User: The target is sulfite reductase from Rhodobacterales.

Target sequence: MPRRFTPKVVTANDLLLGDVVWQTADNSWTRNISEAEYLDDEDTANARLSQAESQQSVIVGAYLADAKLGDNGPEPTHFREEFRVSGPSTYANAQQAEASNV

Starting minibinder: SRRRKIRRLIRSSERILRQLEEEPEEDEKTLYEKFFEIQALAHKVYRLYHNTPFGERVRQMFEAFSKALKEGREEIIETAREFVKLEKELLAA

Computed backbone of the complex, before any changes:
């Protein structure tokens, strides 16, 4: 049986700062998942991922993450992605990198 | 000095790797917390080496990190080992 496509967002990490980012419909990167482009078509999702993979000068580790569409935009559907939204590798990590000298 | 900083980063990375290896039954949240700490260290390593011939090798580790998250605990630990090995190669270069 063919596998069903589930809706996605493209996510990655900022190359220099390391914080979690999501691809927007206008090919920019946001730190707020609710601003991510919601991708409910497999061909579109694969094309957007390919474009993200061409932007390795600014982001790393791009992949398609499952998402659902909530009242205020895309939301994560799995614990791992929920953890990325609120976990230690997000905005707080970027602020720590700016404030502390390593 | 870059050598002093990479030595410090190696010690931090080794500590986290030992924790991953010694506690293989850790819950999923703790596993991801430790792995994301390794990723944060990798970004610091990248900032140290991005303008050297090694920058591309460090950047490529991030694709390995992303793949390991999809594949689970064994690949997470192995990828952390690969990262520590790379850090040691950077120190030796």
């Amino acid at each position: 049986m063919p596998r069903r496509f589930t809706p996605k967002v493209v996510t990655a990490n900022d190359l220099l700062l390391g914080d979690v980012v999501w691809q927007t419909a206008d090919n920019s990167w946001t730190r707020n998942i609710s601003e991510a482009e919601y991708l409910d078509d497999e061909d579109t999702a694969n094309a957007r991922l390919s474009q993200a993979e061409s932007q390795q000068s600014v982001i790393v580790g791009a992949y398609l993450a499952d998402a659902k569409l909530g009242d205020n935009g895309p939301e994560p559907t799995h614990f791992r992605e929920e953890f990325r939204v609120s976990g230690p590798s997000t905005y707080a990590n970027a602020q720590q990198a700016e404030a502390s000298n390593v | 000095s870059r050598r002093r900083k990479i030595r410090r980063l190696i010690r931090s990375s080794e500590r986290i790797l030992r924790q991953l290896e010694e506690e293989p039954e850790e819950d999923e949240k703790t596993l991801y917390e430790k792995f994301f700490e390794i990723q944060a260290l990798a970004h610091k390593v990248y900032r140290l080496y991005h303008n050297t011939p090694f920058g591309e090798r460090v950047r490529q580790m991030f694709e390995a990190f992303s793949k390991a998250l999809k594949e689970g605990r064994e690949e997470i630990i192995e990828t952390a080992r690969e990262f520590v090995k790379l850090e040691k190669e950077l120190l030796a270069a």

All structures and binding effects discussed here are inferred by computation, not measured.

Which direction does binding move with E28→R, Y32→G, R59→E and L69→M in the binder?

Expert: Sharply downward, as predicted, with no reliable pose. In the parent sequence, Y32 on helix 2 rests against target F79, R80 and F83, while R59 and L69 on helix 3 hydrogen-bond to target Q56 and R80, respectively. Removing the ring or reversing a charge could be responsible.

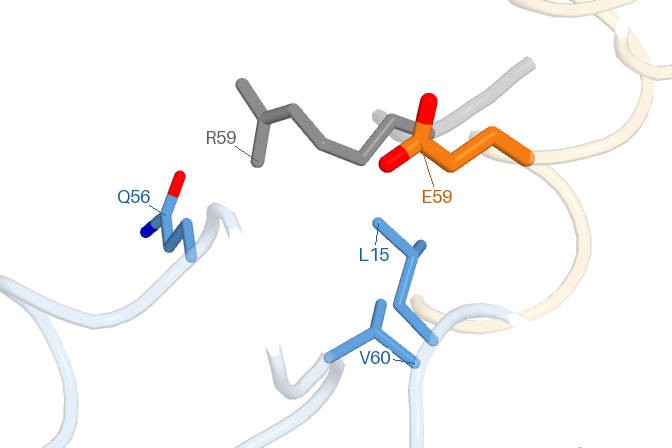
Binder R59→E near target L15, Q56 and V60, with the old side chain gray, the new one orange and target residues blue. Dashes in these pictures mark polar contacts in a single prediction; a bond that most other predictions lack is treated as absent in the text.

User: Quick sanity check on H43→M, K44→R, F62→M and E63→S: gain, loss, or wash?

Expert: A predicted loss, and the binder's placement becomes uncertain. Its H43, on helix 2, normally hydrogen-bonds to the backbone of target D14 and L15. Methionine cannot replace those bonds, though the other mutations may also matter.

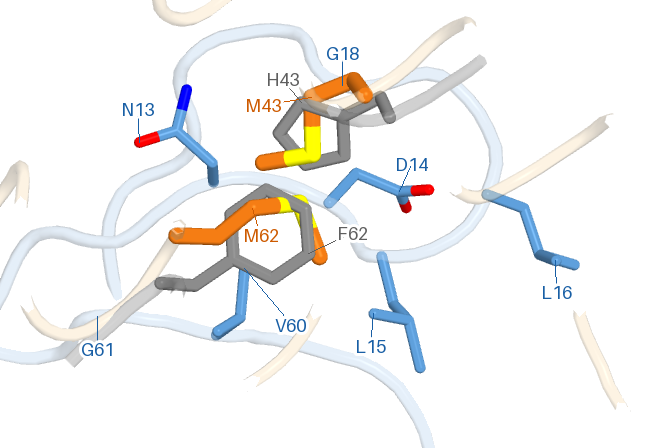
Binder H43→M and F62→M near target D14, L15, G18 and V60.

User: Would F62→L help or hurt the interaction?

Expert: Help greatly, the predictions say, and this variant becomes the parent sequence. On helix 3, phenylalanine touches target L15 and V60, whereas leucine keeps only V60. Binder R59 now bonds to the backbone of target Q56 and I59, and binder E63 meets target V60, although some earlier hydrogen bonds disappear. The smaller side chain may let the helix settle more favorably.

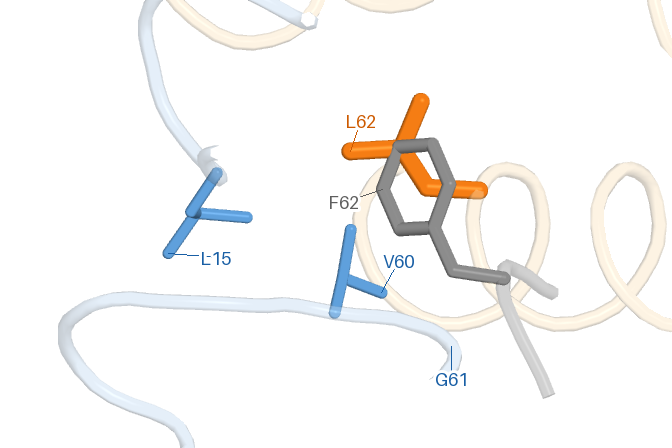
Binder F62→L near target L15, V60 and G61.

User: How would you describe the impact of E33→M, H43→N, R59→H and L62→Y?

Expert: Strongly negative, most likely, and no dependable complex is predicted. Tyrosine puts a bulky ring back where binder L62 meets target V60, and the shorter residues at binder 43 and 59 may fall short of the target backbone.

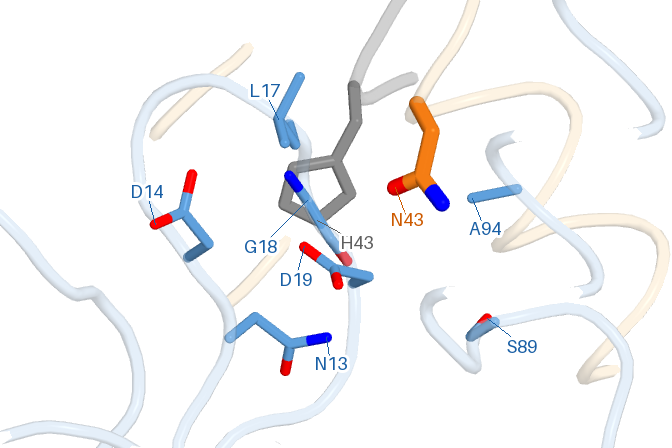
Binder H43→N near target N13, D14 and G18.

User: If L62→I went into the binder, would the complex be more or less stable?

Expert: Less stable, as modelled. Isoleucine still contacts target V60, but binder R59 loses its hold on target Q56 and I59. Branching nearer the backbone may alter how the helix sits, which suggests that shape matters here as well as hydrophobicity.

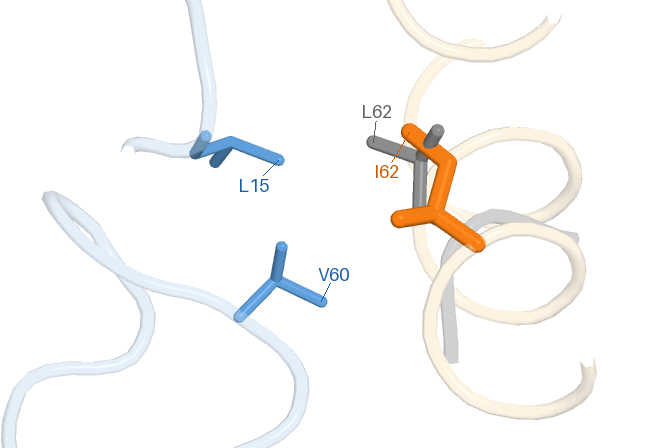
Binder L62→I near target L15 and V60.

User: Which way does binding move with E28→D, H43→Y, R59→L and L62→P?

Expert: Far downward in the prediction, with no trustworthy placement. The variant replaces binder H43 and R59, both hydrogen-bond partners of the target backbone, and proline may distort helix 3 where it faces target V60.

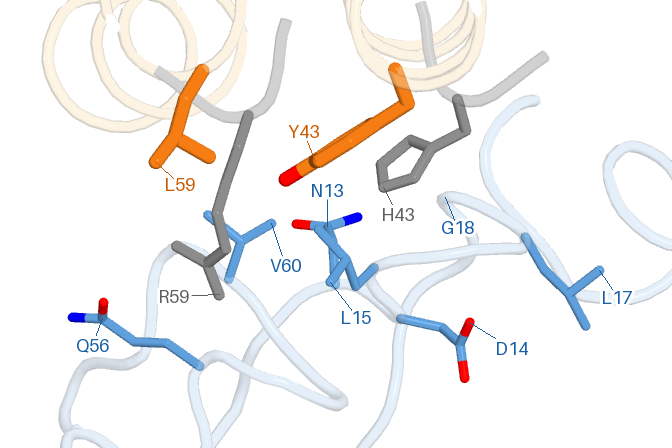
Binder H43→Y and R59→L near target D14, L15 and Q56.

User: Gain, loss, or wash for K5→Y, E37→H, Q39→N and R59→S?

Expert: A large predicted loss. The first three positions have little target contact to begin with, but serine at 59 gives up arginine's bonds to target Q56 and I59. The binder shifts, and its E63 and S66 lose their interactions with target G61. R59→S is a plausible cause, though it is not isolated.

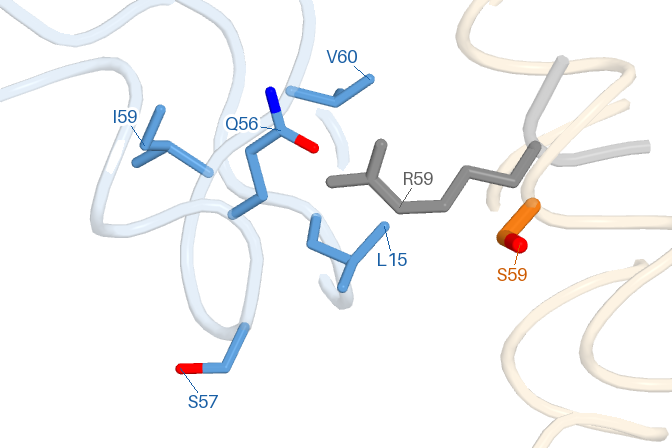
Binder R59→S near target Q56, I59 and V60.

User: Would F36→L, K44→P, Y46→D and E63→F help or hurt?

Expert: Hurt badly, by prediction, leaving no convincing pose. In the parent sequence, F36 lies against target F83 and R84, and Y46 covers target L15 and L16. Aspartate probably suits those leucines poorly, and proline may disrupt helix 2.

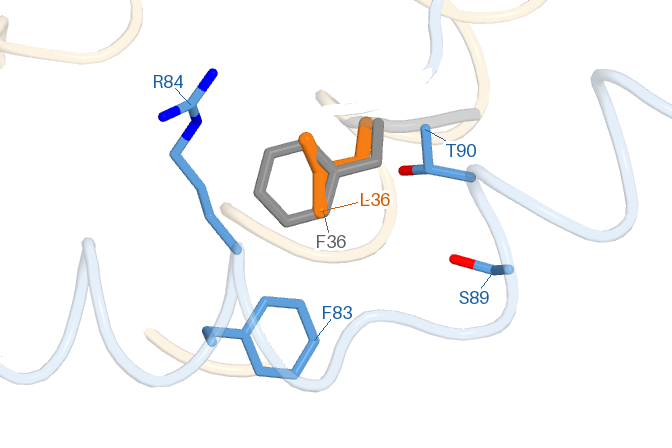
Binder F36→L near target F83 and R84, with the variant laid onto the parent's pose.

User: What is the impact of R47→Y?

Expert: Negative, according to the model. Tyrosine on helix 2 still touches target L16 but loses arginine's hydrogen bond to that backbone. Binder R59 and E63 also lose backbone bonds. This target loop seems to prefer a flexible hydrogen-bond donor.

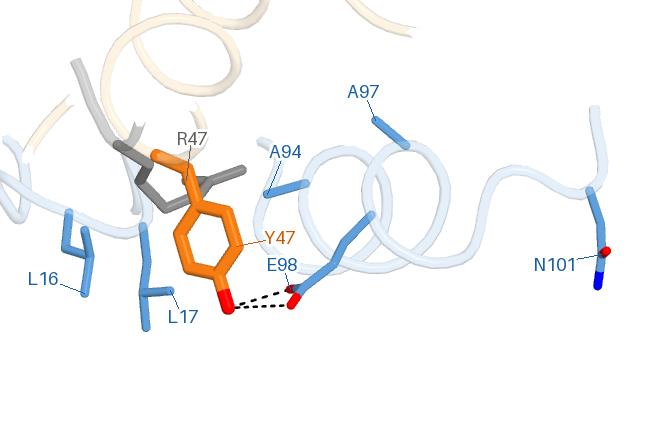
Binder R47→Y near target L16 and L17.

User: With E28→Y, Y32→T, A40→N and E63→V, is the complex more or less stable?

Expert: Less stable, as computed. Binder Y28 gains packing against target F79, but T32 only grazes target F83, where tyrosine spans F79, R80 and F83. Binder V63 also lacks glutamate's bond to target G61. The new ring apparently cannot make up for the losses.

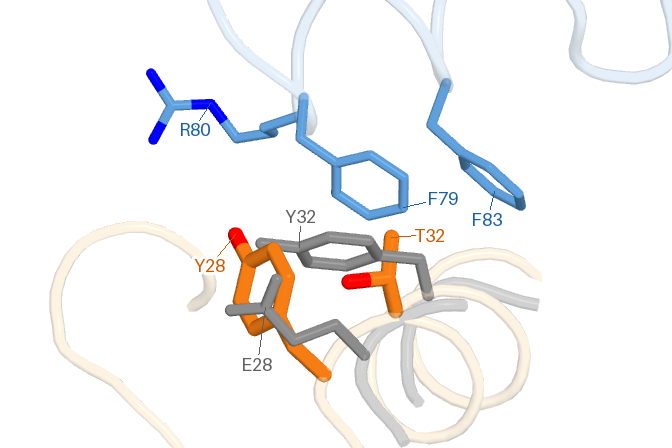
Binder Y32→T and E28→Y near target F79, R80 and F83.

User: Where does binding go with K5→Y alone?

Expert: Nowhere; it is predicted to stay about flat, so K5 remains. This helix 1 position trades a glancing contact with target V102 for one with E98, suggesting that it contributes little.

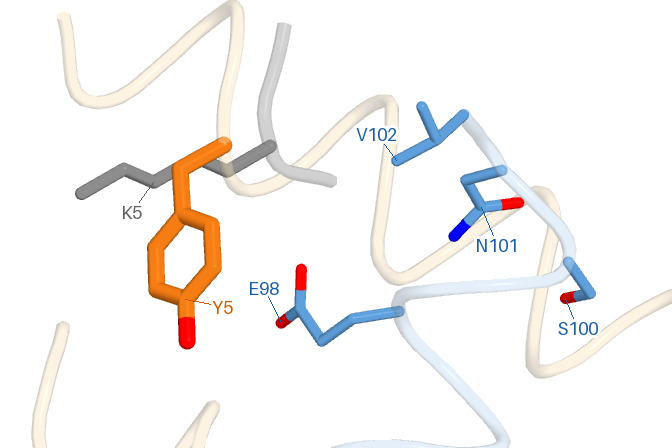
Binder K5→Y near target E98 and V102.

User: Quick check on E33→L: gain, loss, or wash?

Expert: A predicted wash, and it is not carried forward. Either side chain on helix 2 lies against target F83. Leucine looks like a natural partner for that ring, and binder E28 gains contact with target F79, but no clear benefit follows.

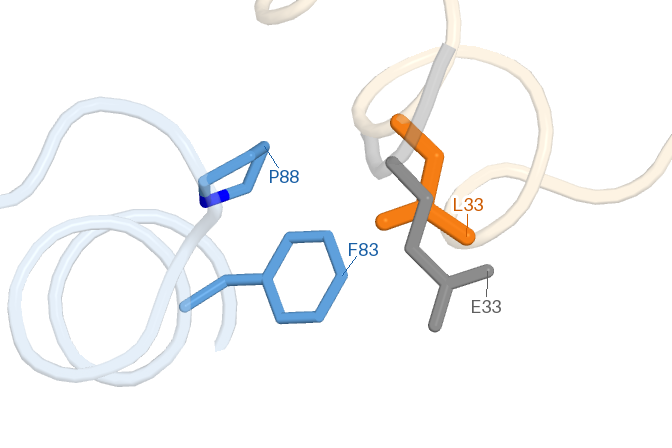
Binder E33→L near target F83 and P88.

User: Would Y32→D, E37→Y, Y46→I and R59→T help or hurt?

Expert: They are expected to hurt considerably. In a shifted pose, binder D32 forms a salt bridge with target R80, and Y37 reaches target N93, Q96 and A97. However, binder 32 leaves target F79 and F83, 46 leaves L16, and 59 loses its backbone bonds. New contacts need not compensate for displaced ones.

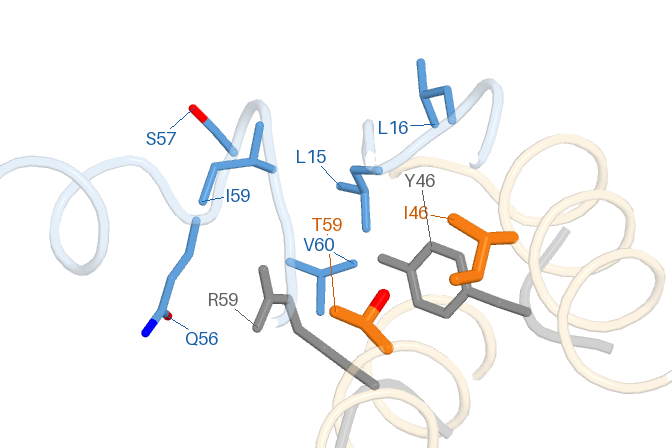
Binder R59→T and Y46→I near target L15, L16 and Q56.

User: How would you describe the impact of E23→I, K29→F, N51→K and K70→I?

Expert: Positive, as predicted, and all four mutations enter the parent sequence. On helix 2, K29 contacts target F83, while F29 reaches target F79, F83 and P88, a nonpolar patch well suited to a ring. Binder I70 keeps target Y63 but drops R80, and binder loop positions 23 and 51 make no lasting contact. K29→F is the likeliest contributor, though no variant tests it alone.

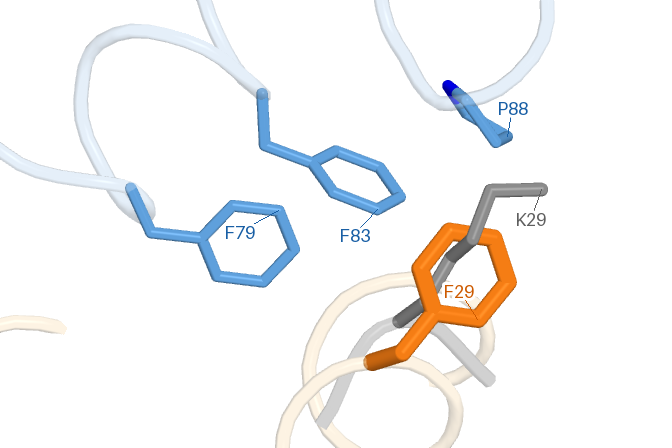
Binder K29→F near target F79, F83 and P88.

User: Would F29→K, Y32→D, F36→I and H43→T make the complex more or less stable?

Expert: Less stable, in the model. Binder K29 and D32 retain only target F79, I36 exchanges target R84 for P88, and T43 keeps target G18 but loses L15. Reduced aromatic packing and the missing backbone bond may both contribute.

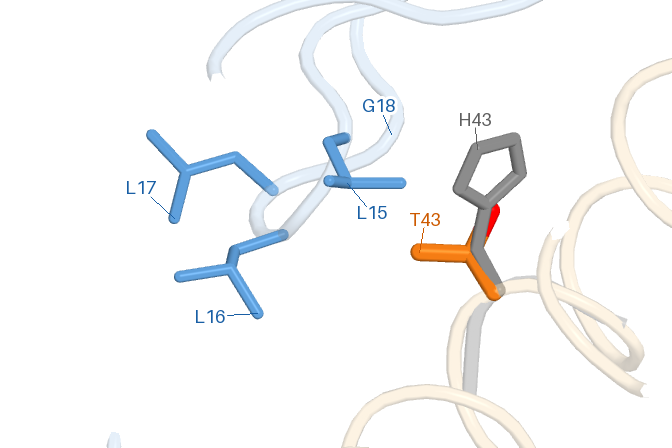
Binder H43→T near target L15 and G18, with the parent laid onto the variant's pose.

User: Which direction does binding move with E74→P?

Expert: Predicted binding holds about level, so E74 stays. Neither residue at this helix 4 position makes steady contact with the target, which may explain why even proline is tolerated.

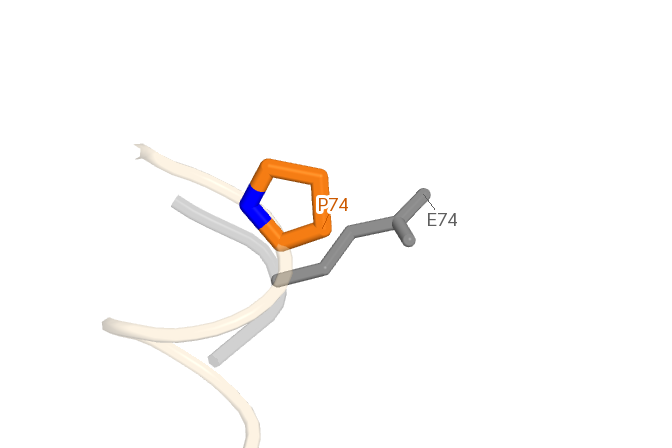
Binder E74→P, with no target residue close enough to draw.

User: Is R59→D a gain, loss, or wash?

Expert: A predicted loss. In the current parent sequence, R59 leans on target L15 and hydrogen-bonds to Q56. Aspartate merely brushes target L15 and V60, and binder F29 loses target P88. The short, acidic side chain probably lacks the reach and hydrogen-bond donors this site favors.

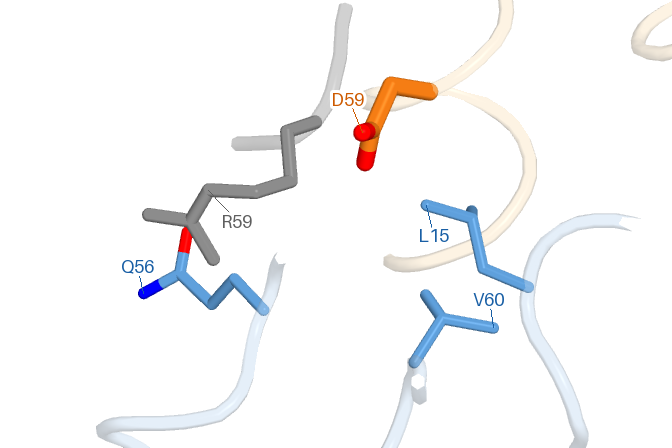
Binder R59→D near target L15, Q56 and V60.

User: Which design is best overall, and what does this target want from a binder?

Expert: The best carries E23→I, K29→F, N51→K, F62→L and K70→I. It is predicted to bind far better than the start, with a confidently modelled interface.

Final sequence: SRRRKIRRLIRSSERILRQLEEIPEEDEFTLYEKFFEIQALAHKVYRLYHKTPFGERVRQMLEAFSKALIEGREEIIETAREFVKLEKELLAA

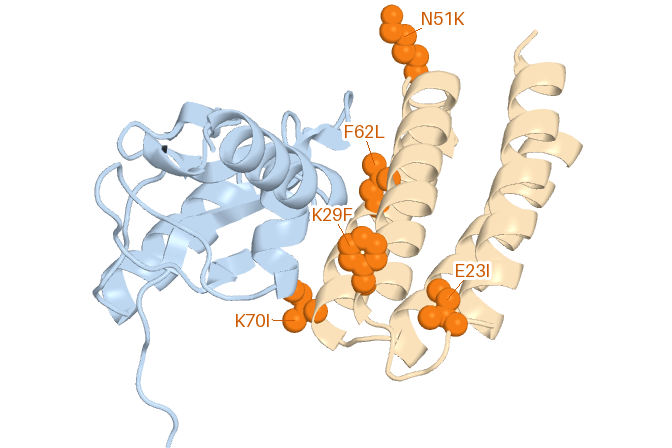
The final complex, with the target pale blue, the binder pale orange and side chains that differ from the start as orange spheres.

On binder helix 2, the predictions favor aromatic residues at 29, 32 and 36 against the target's helical patch of F79, R80, F83, R84 and P88. Further along, they favor H43 and R47 for backbone hydrogen bonds to the target's L15 and L16, with Y46 covering those leucines. Apart from R47, this evidence comes from combined mutations.

On helix 3, they favor leucine at 62, over phenylalanine or isoleucine, against target V60, and a long donor, arginine, at 59 beside target Q56. Binder E63, S66, L69 and I70 extend the contact across target G61, R80 and Y63.

They argue against shortening R59, replacing interface rings with small or acidic residues, and, more tentatively, putting proline into either contacting helix.